# Design review: a nanobody against a Xanthomonadaceae membrane protein

The target was a membrane protein from Xanthomonadaceae, or possibly one domain of it.

Target sequence: MAVAEAESASAAPDAATEADYRQSVSKALAKTPGVIRGIWQTQLTLVIDRSGDDAQVWPRICKEVERYPSLRTVRIQLNPRPDHDEPVRWRQCRTF

Starting nanobody, numbered sequentially along the chain: QVQLQESGGGLVQPGGSLRLSCAASGLTSSIRFMGWFRQAPGKEREFVAMIMIRIGLTDYADSVKGRFTISRDNGKNTVYLQMDSLKPEDTAVYYCAALVILGRDKDYTDLEISWGQGTQVTVSS

The two are predicted to dock like this:
């Protein structure tokens, strides 16, 4: 006897998929030369600790973020290198 | 050259509400994000909420999600922070912030932050 089960719709499948994307980016950034870590403070804010200078790390950060179109709009906070007296920088990868 | 003016701070009881406003002037066409940070005594300034001006996309700190709402005037130079269900731990100086386009490269858009002077919010019985 067949009971027609309502197919379990993934609760918020786009949200779960985006969380996987964010995790994938953080994992890749932890292995990226010149990057110490990338931590998602929120769904739209990525905070980067790094050891390399801006010219070295920025293309590498954006390569990872841009793998996922839904992350194009995220605000990236680039923290100063350890023991450097330099400002926090805010950037977006190419979003428009 | 963006100038930010906050208003709407004050004293309110726990569970109450306040609405903050921030008006931007100067080269406002280059503003990419506007939003709010806060700083309680003895603590570092922390992110509260931000809106991407052109597309209306919003972002919130976990501690305020569901209680605070950021919105923008369609005149585009003013943002609001509606703060509901206020708690004593929301007591802080609230700073308006704007992230302004400095320049674009093929790889990124560079942003600069501008700060307002701050408005005090106190949640106390």
């Amino acid at each position: 006897m067949a009971v027609a089960e309502a197919e379990s719709a993934s609760a918020a499948p786009d949200a779960a998929t985006e969380a996987d994307y964010r995790q994938s980016v953080s994992k890749a950034l932890a292995k990226t030369p010149g990057v110490i870590r990338g931590i998602w403070q929120t769904q739209l804010t990525l905070v980067i600790d790094r050891s390399g200078d801006d010219a070295q790390v920025w293309p590498r950060i954006c390569k990872e973020v841009e793998r996922y179109p839904s992350l194009r709009t995220v605000r990236i906070q680039l923290n100063p290198r350890p023991d450097h007296d330099e400002p926090v920088r805010w950037r977006q990868c190419r979003t428009f | 050259q963006v100038q930010l003016q906050e208003s709407g701070g004050g004293l309110v009881q726990p569970g109450g509400s306040l609405r903050l406003s921030c008006a931007a002037s100067g080269l406002t066409s280059s503003i990419r994000f506007m939003g709010w940070f806060r700083q309680a005594p003895g603590k570092e300034r922390e992110f509260v909420a931000m809106i991407m001006i052109r597309i209306g996309l919003t972002d919130y700190a976990d501690s305020v999600k569901g209680r605070f709402t950021i919105s923008r005037d369609n005149g585009k130079n003013t943002v609001y922070l509606q703060m509901d269900s206020l708690k004593p731990e929301d007591t802080a100086v609230y700073y308006c912030a704007a992230l302004v386009i400095l320049g674009r490269d093929k790889d990124y858009t560079d942003l600069e932050i501008s700060w307002g002077q701050g408005t005090q919010v106190t949640v106390s019985s």

Every structure and outcome described here was computed, and none was tested in the laboratory.

## 1. Tyr108 to Trp

Replacing Tyr108 with Trp in the binder's CDR3 was predicted to be neutral. Both rings lay against the target's Trp58, in a helix, and Arg91, in a strand. The larger indole apparently did the same job as the phenol, and the starting design remained the running best.

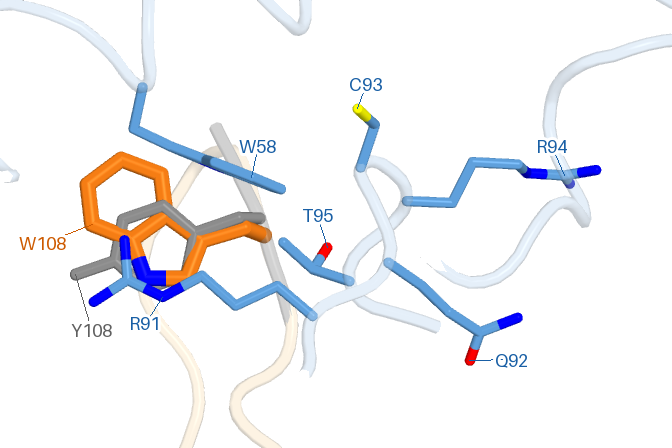
Tyr108 to Trp, with the old side chain in gray, the new one in orange and target residues, including Trp58 and Arg91, in blue. These views use one predicted model apiece and draw its polar contacts as dashes; the text follows the consensus of the predictions, so the two can differ.

## 2. Arg104 to Tyr

Predicted affinity rose with Arg104 to Tyr in CDR3, and this candidate became the running best. The arginine had no stable partner, whereas the tyrosine rested against Arg94 in a target loop. Binder Asp107 also gained a main-chain hydrogen bond with Arg94, and framework Phe47 reached target Arg75. An uncharged ring plausibly suited the neighborhood of Arg94 better than another positive charge did.

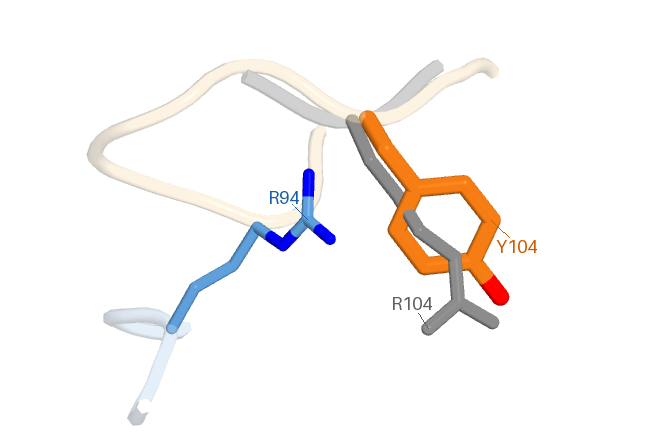
Arg104 to Tyr beside target Arg94.

## 3. Tyr108 to Gln

Tyr108 to Gln in CDR3 was predicted to be strongly deleterious and was discarded. The tyrosine had covered target Trp58 and Arg91, but with glutamine the nanobody could not be placed reliably. A flexible amide probably lacked the broad surface this site favored.

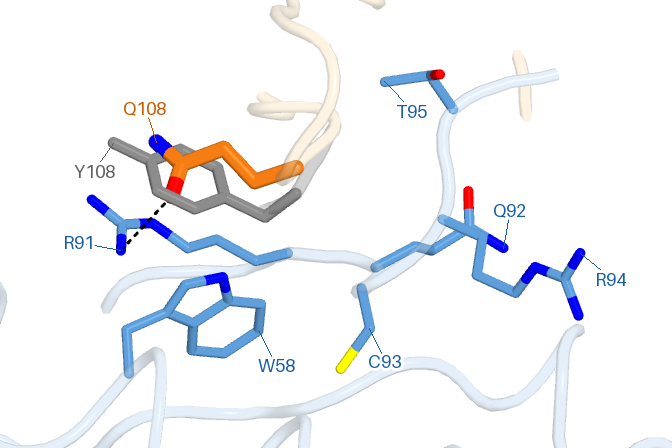
Tyr108 to Gln with target Trp58 and Arg91 through Thr95.

## 4. Leu99 to Trp

The candidate carrying Leu99 to Trp in CDR3 scored about level with the running best and was not retained. Either side chain contacted the target's strand residues Arg75 and Trp90. Elsewhere, binder Met50 reached target Leu44, and binder Asp59 exchanged its hydrogen bond to target Thr45 for bonds to the backbone of Gln43 and Leu44. Binder Phe47 and Tyr104 left target Arg75 and Arg94, respectively, so gains and losses may have balanced.

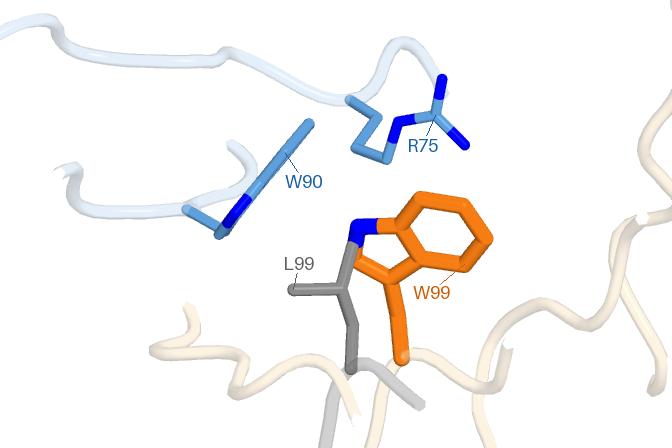
Leu99 to Trp beside target Arg75 and Trp90.

## 5. Asp107 to Asn

Asp107 to Asn in CDR3 left predicted affinity essentially unchanged, and the running best stood. The hydrogen bond to target Arg94 ran between backbones and survived removal of the negative charge, suggesting that the carboxylate mattered little. Binder Phe47 and Tyr104 again lost their packing against the target arginines, at no evident cost.

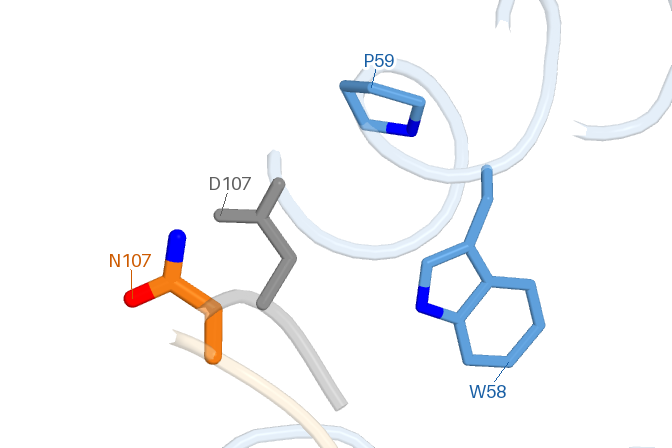
Asp107 to Asn with target Trp58 and Pro59.

## 6. Tyr108 to Thr

The predicted effect of Tyr108 to Thr in CDR3 was negative, so tyrosine stayed. Threonine still touched target Trp58 and Arg91 and added a hydrogen bond to Trp58. However, binder Arg32 and Phe47 stopped packing against target Gln92 and Arg75, and binder Asp59 lost its bond to target Thr45. A small polar side chain seemed unable to make up for the ring.

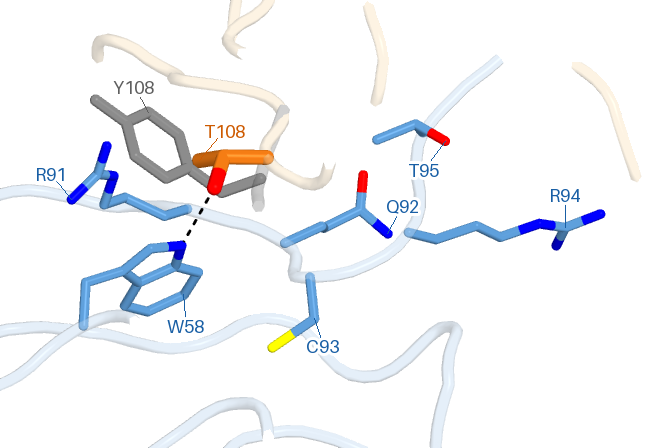
Tyr108 to Thr with target Trp58 and Arg91 through Thr95.

## 7. Tyr108 to Glu

With Tyr108 to Glu in CDR3, the nanobody was expected to be a much weaker binder, and the replacement was dropped. No dependable model of the complex emerged. Although glutamate could in principle pair with target Arg91, losing the ring and putting a charge against target Trp58 probably cost more than such a pairing could return.

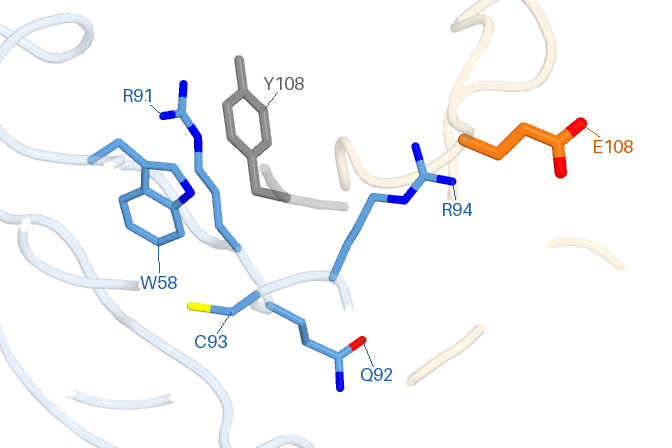
Tyr108 to Glu, overlaid on the earlier design's pose, with target Trp58 and Arg91 through Arg94.

## 8. Ser30 to Arg

Ser30 to Arg in CDR1 was predicted to be neutral and was not carried forward. Neither residue engaged the target consistently, which likely explains why the added length and charge were tolerated. Binder Tyr104 once more lost its contact with target Arg94 without penalty, so that packing alone may not account for the gain in candidate 2.

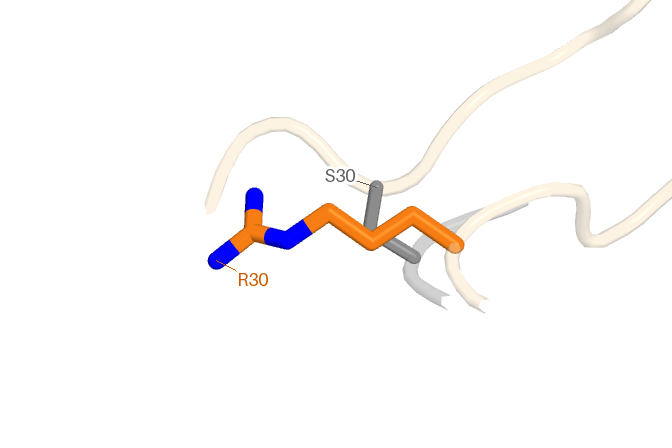
Ser30 to Arg, with no target residue near enough to be drawn.

## 9. Leu99 to Phe and Thr109 to Val

Together, Leu99 to Phe and Thr109 to Val in CDR3 scored on a par with the running best, which was kept. Phe99 met target Arg75 and Trp90 as leucine had, and Val109 preserved the main-chain hydrogen bond with target Gln92, so the threonine hydroxyl appeared dispensable. The backbone of binder Asp107 gained a bond to target Trp58, while binder Phe47 left target Arg75 and binder Asp59 lost its bond to target Thr45.

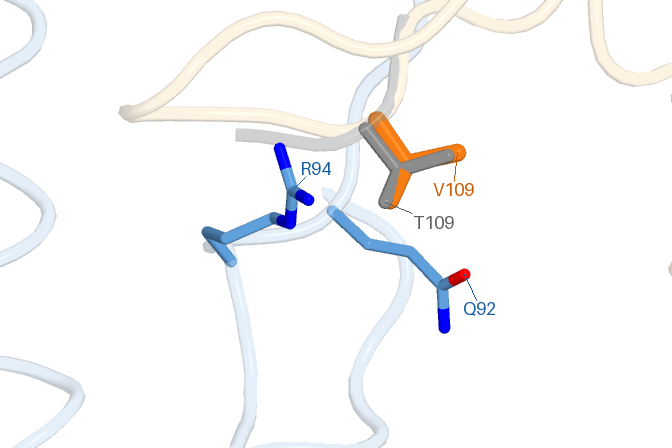
Thr109 to Val beside target Gln92 and Arg94.

## 10. Phe33 to Arg

Predicted affinity fell sharply with Phe33 to Arg in CDR1, and the candidate was set aside. Phenylalanine had lain against target Arg75 and Gln92, whereas the arginine variant had no trustworthy placement on the target. Repulsion from Arg75 was a likely cause.

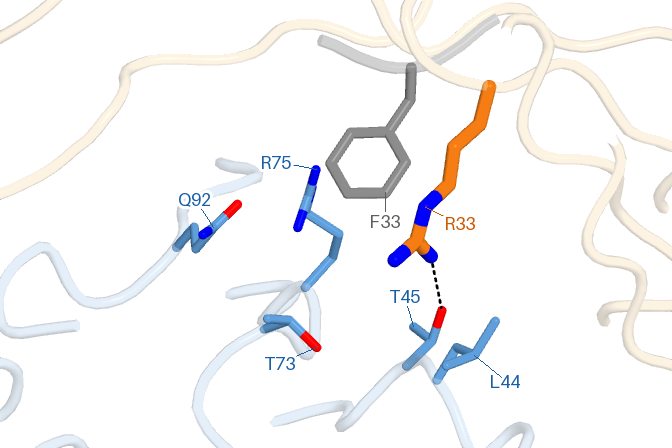
Phe33 to Arg among target Leu44, Thr45, Thr73, Arg75 and Gln92.

## 11. Ile113 to Met

Ile113 to Met in CDR3 was predicted to be beneficial and entered the running best. By this stage the isoleucine only grazed target Trp90, while methionine settled against it. The longer, unbranched side chain probably reached the indole more easily, and sulfur generally interacts well with aromatic rings.

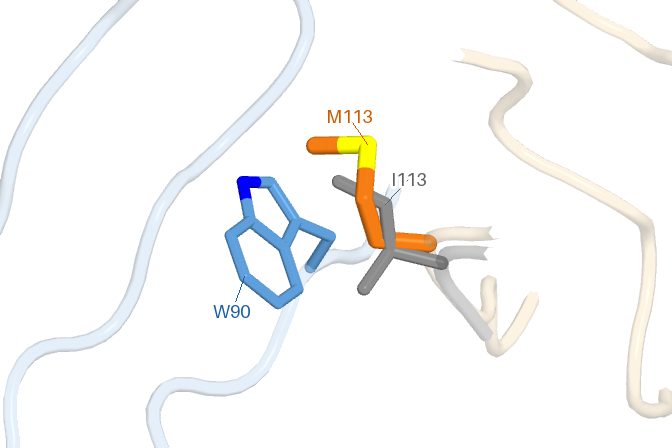
Ile113 to Met beside target Trp90.

## 12. Phe33 to Glu and Leu99 to Trp

Combining Phe33 to Glu in CDR1 with Leu99 to Trp in CDR3 had a positive predicted effect, and both were carried forward. Glu33 gave up the contact with target Gln92 but stayed against Arg75 and formed a salt bridge with it. Trp99 kept leucine's partners, target Arg75 and Trp90.

Around them, binder Arg32 gained a hydrogen bond to the backbone of target Thr73, and binder Met50 moved from target Arg75 to Leu44. Binder Asp59 traded its bonds to target Thr42 and Thr45 for the backbone of Gln43.

Charge complementarity with Arg75 would fit both this result and that of arginine at position 33. Trp99 alone had been neutral in an earlier design, but Glu33 was never tried alone, so the gain may have required both.

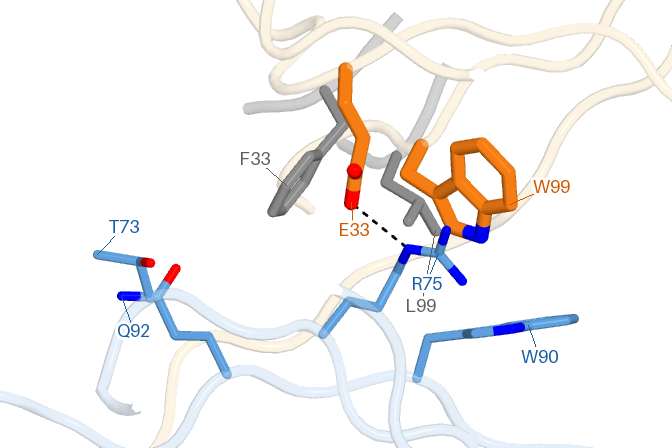
Phe33 to Glu and Leu99 to Trp with target Thr73, Arg75, Trp90 and Gln92.

## 13. Asp107 to Tyr and Asp110 to Ala

The CDR3 pair Asp107 to Tyr and Asp110 to Ala scored below the running best and was not adopted. Tyr107 kept the main-chain bond with target Arg94, and its backbone also bonded to target Trp58. Ala110 merely brushed target Trp90, where aspartate had formed salt bridges with Arg89 and Arg91. Losing that charge pairing may have outweighed new contacts, such as binder Met52 against target Thr73, but the two replacements were not separated.

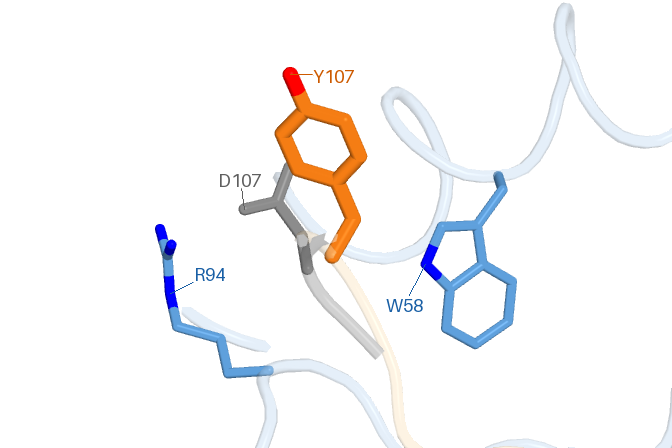
Asp107 to Tyr beside target Trp58 and Arg94.

## 14. Tyr108 to Gln

On the updated running best, Tyr108 to Gln had a strongly negative predicted effect and was again discarded. Glutamine touched and hydrogen-bonded to target Trp58 and Arg91, but lacked the tyrosine's contact with target Cys62. Binder Asp107 also lost its main-chain bond with target Arg94. As with threonine, added hydrogen bonds seemed a poor exchange for an aromatic surface.

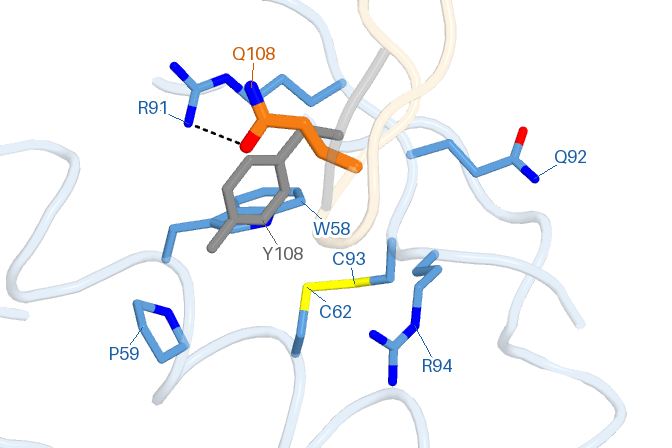
Tyr108 to Gln among target residues including Trp58, Cys62, Arg91 and Arg94.

## 15. Thr109 to Ile

Thr109 to Ile in CDR3 was expected to give a stronger binder, and the candidate became the running best. Isoleucine retained the backbone pairing with target Gln92 and added packing against that residue and Ala6 in a target helix. The backbone of binder Asp107 gained a bond to target Trp58, although binder Tyr108 left target Cys62 and binder Asp110 lost its salt bridge to target Arg91. Valine had made no such packing in candidate 9, so isoleucine's extra reach probably mattered.

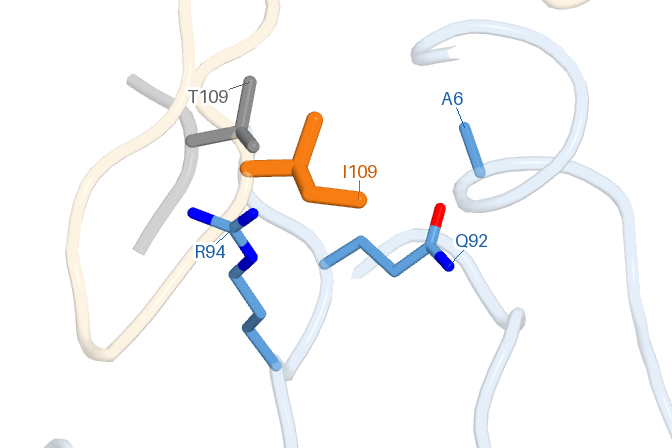
Thr109 to Ile with target Ala6, Gln92 and Arg94.

## 16. Arg54 to Val

Predicted affinity held steady with Arg54 to Val in CDR2, leaving the running best unchanged. Arginine had lain against target Glu7 and formed a salt bridge with it, while valine made no lasting contact. The contacts did not explain why this loss was tolerated, though salt bridges exposed to water often contribute little.

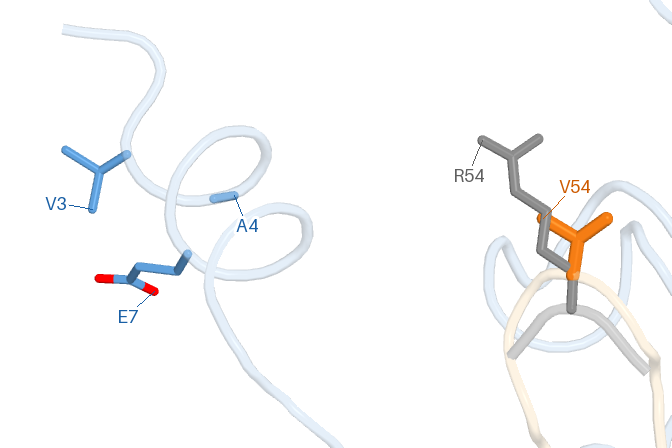
Arg54 to Val with target Val3, Ala4 and Glu7.

## 17. Arg32 to His and Tyr108 to Gln

Arg32 to His in CDR1, paired with Tyr108 to Gln in CDR3, scored far below the running best and was not kept. Histidine preserved the hydrogen bond to target Gln92 and removed a positive charge near target Arg75, but lost the bond to the backbone of target Thr73. Gln108 still touched target Trp58 and Arg91 and hydrogen-bonded to the latter. Given its earlier results, glutamine was the likelier cause, and the histidine's own effect remained unknown.

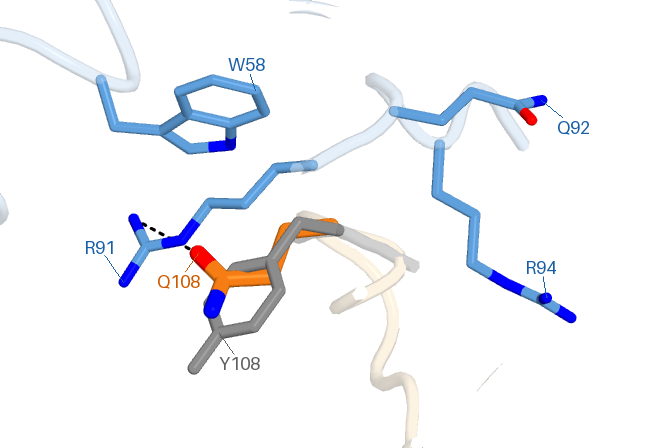
Tyr108 to Gln with target Trp58, Arg91, Gln92 and Arg94.

## The resulting design

Candidate 15 was the best overall and scored far above the starting nanobody, with a confidently predicted interface. It carried Phe33 to Glu, Leu99 to Trp, Arg104 to Tyr, Thr109 to Ile and Ile113 to Met.

Final sequence: QVQLQESGGGLVQPGGSLRLSCAASGLTSSIREMGWFRQAPGKEREFVAMIMIRIGLTDYADSVKGRFTISRDNGKNTVYLQMDSLKPEDTAVYYCAAWVILGYDKDYIDLEMSWGQGTQVTVSS

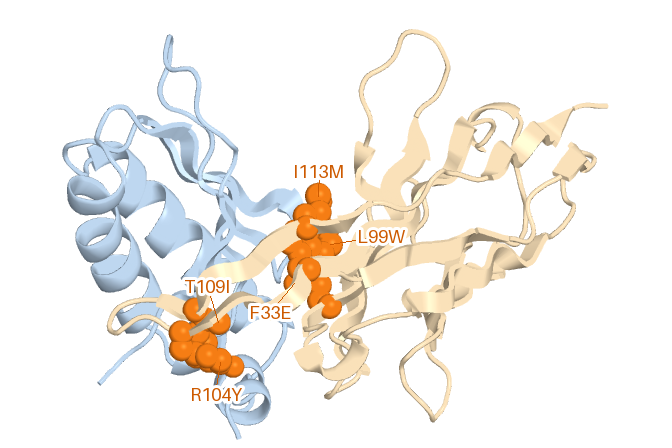
The final complex, with the target in pale blue, the binder in pale orange and side chains that differ from the start as orange spheres.

## What this target wants from a binder

The predictions favored a CDR3 running along the target strand from Trp90 to Gln92, held by backbone hydrogen bonds from binder positions 109 and 111. The clearest preference was for an aromatic ring at binder position 108, against target Trp58 and Arg91, where Tyr and Trp did about equally well. Hydrophobic side chains with enough reach were favored nearby: Ile109 against target Ala6 and Gln92, and Met113 against target Trp90. Binder position 99 accepted Leu, Phe or Trp against target Arg75 and Trp90.

Near the target's arginines, the predictions preferred Tyr to Arg at binder position 104, and favored Glu33 facing target Arg75 when accompanied by Trp99. Binder Phe47, Met50, Met52, Leu57 and Asp59 covered the target from Thr42 to Leu44, but were never varied.

The predictions argued against Gln, Glu or Thr at binder position 108, even where they added hydrogen bonds, and against Arg at position 33. Removing binder Asp110 deserves caution, although it was only tried alongside Asp107 to Tyr. Ser30 to Arg, Arg54 to Val and Asp107 to Asn offered no predicted gain.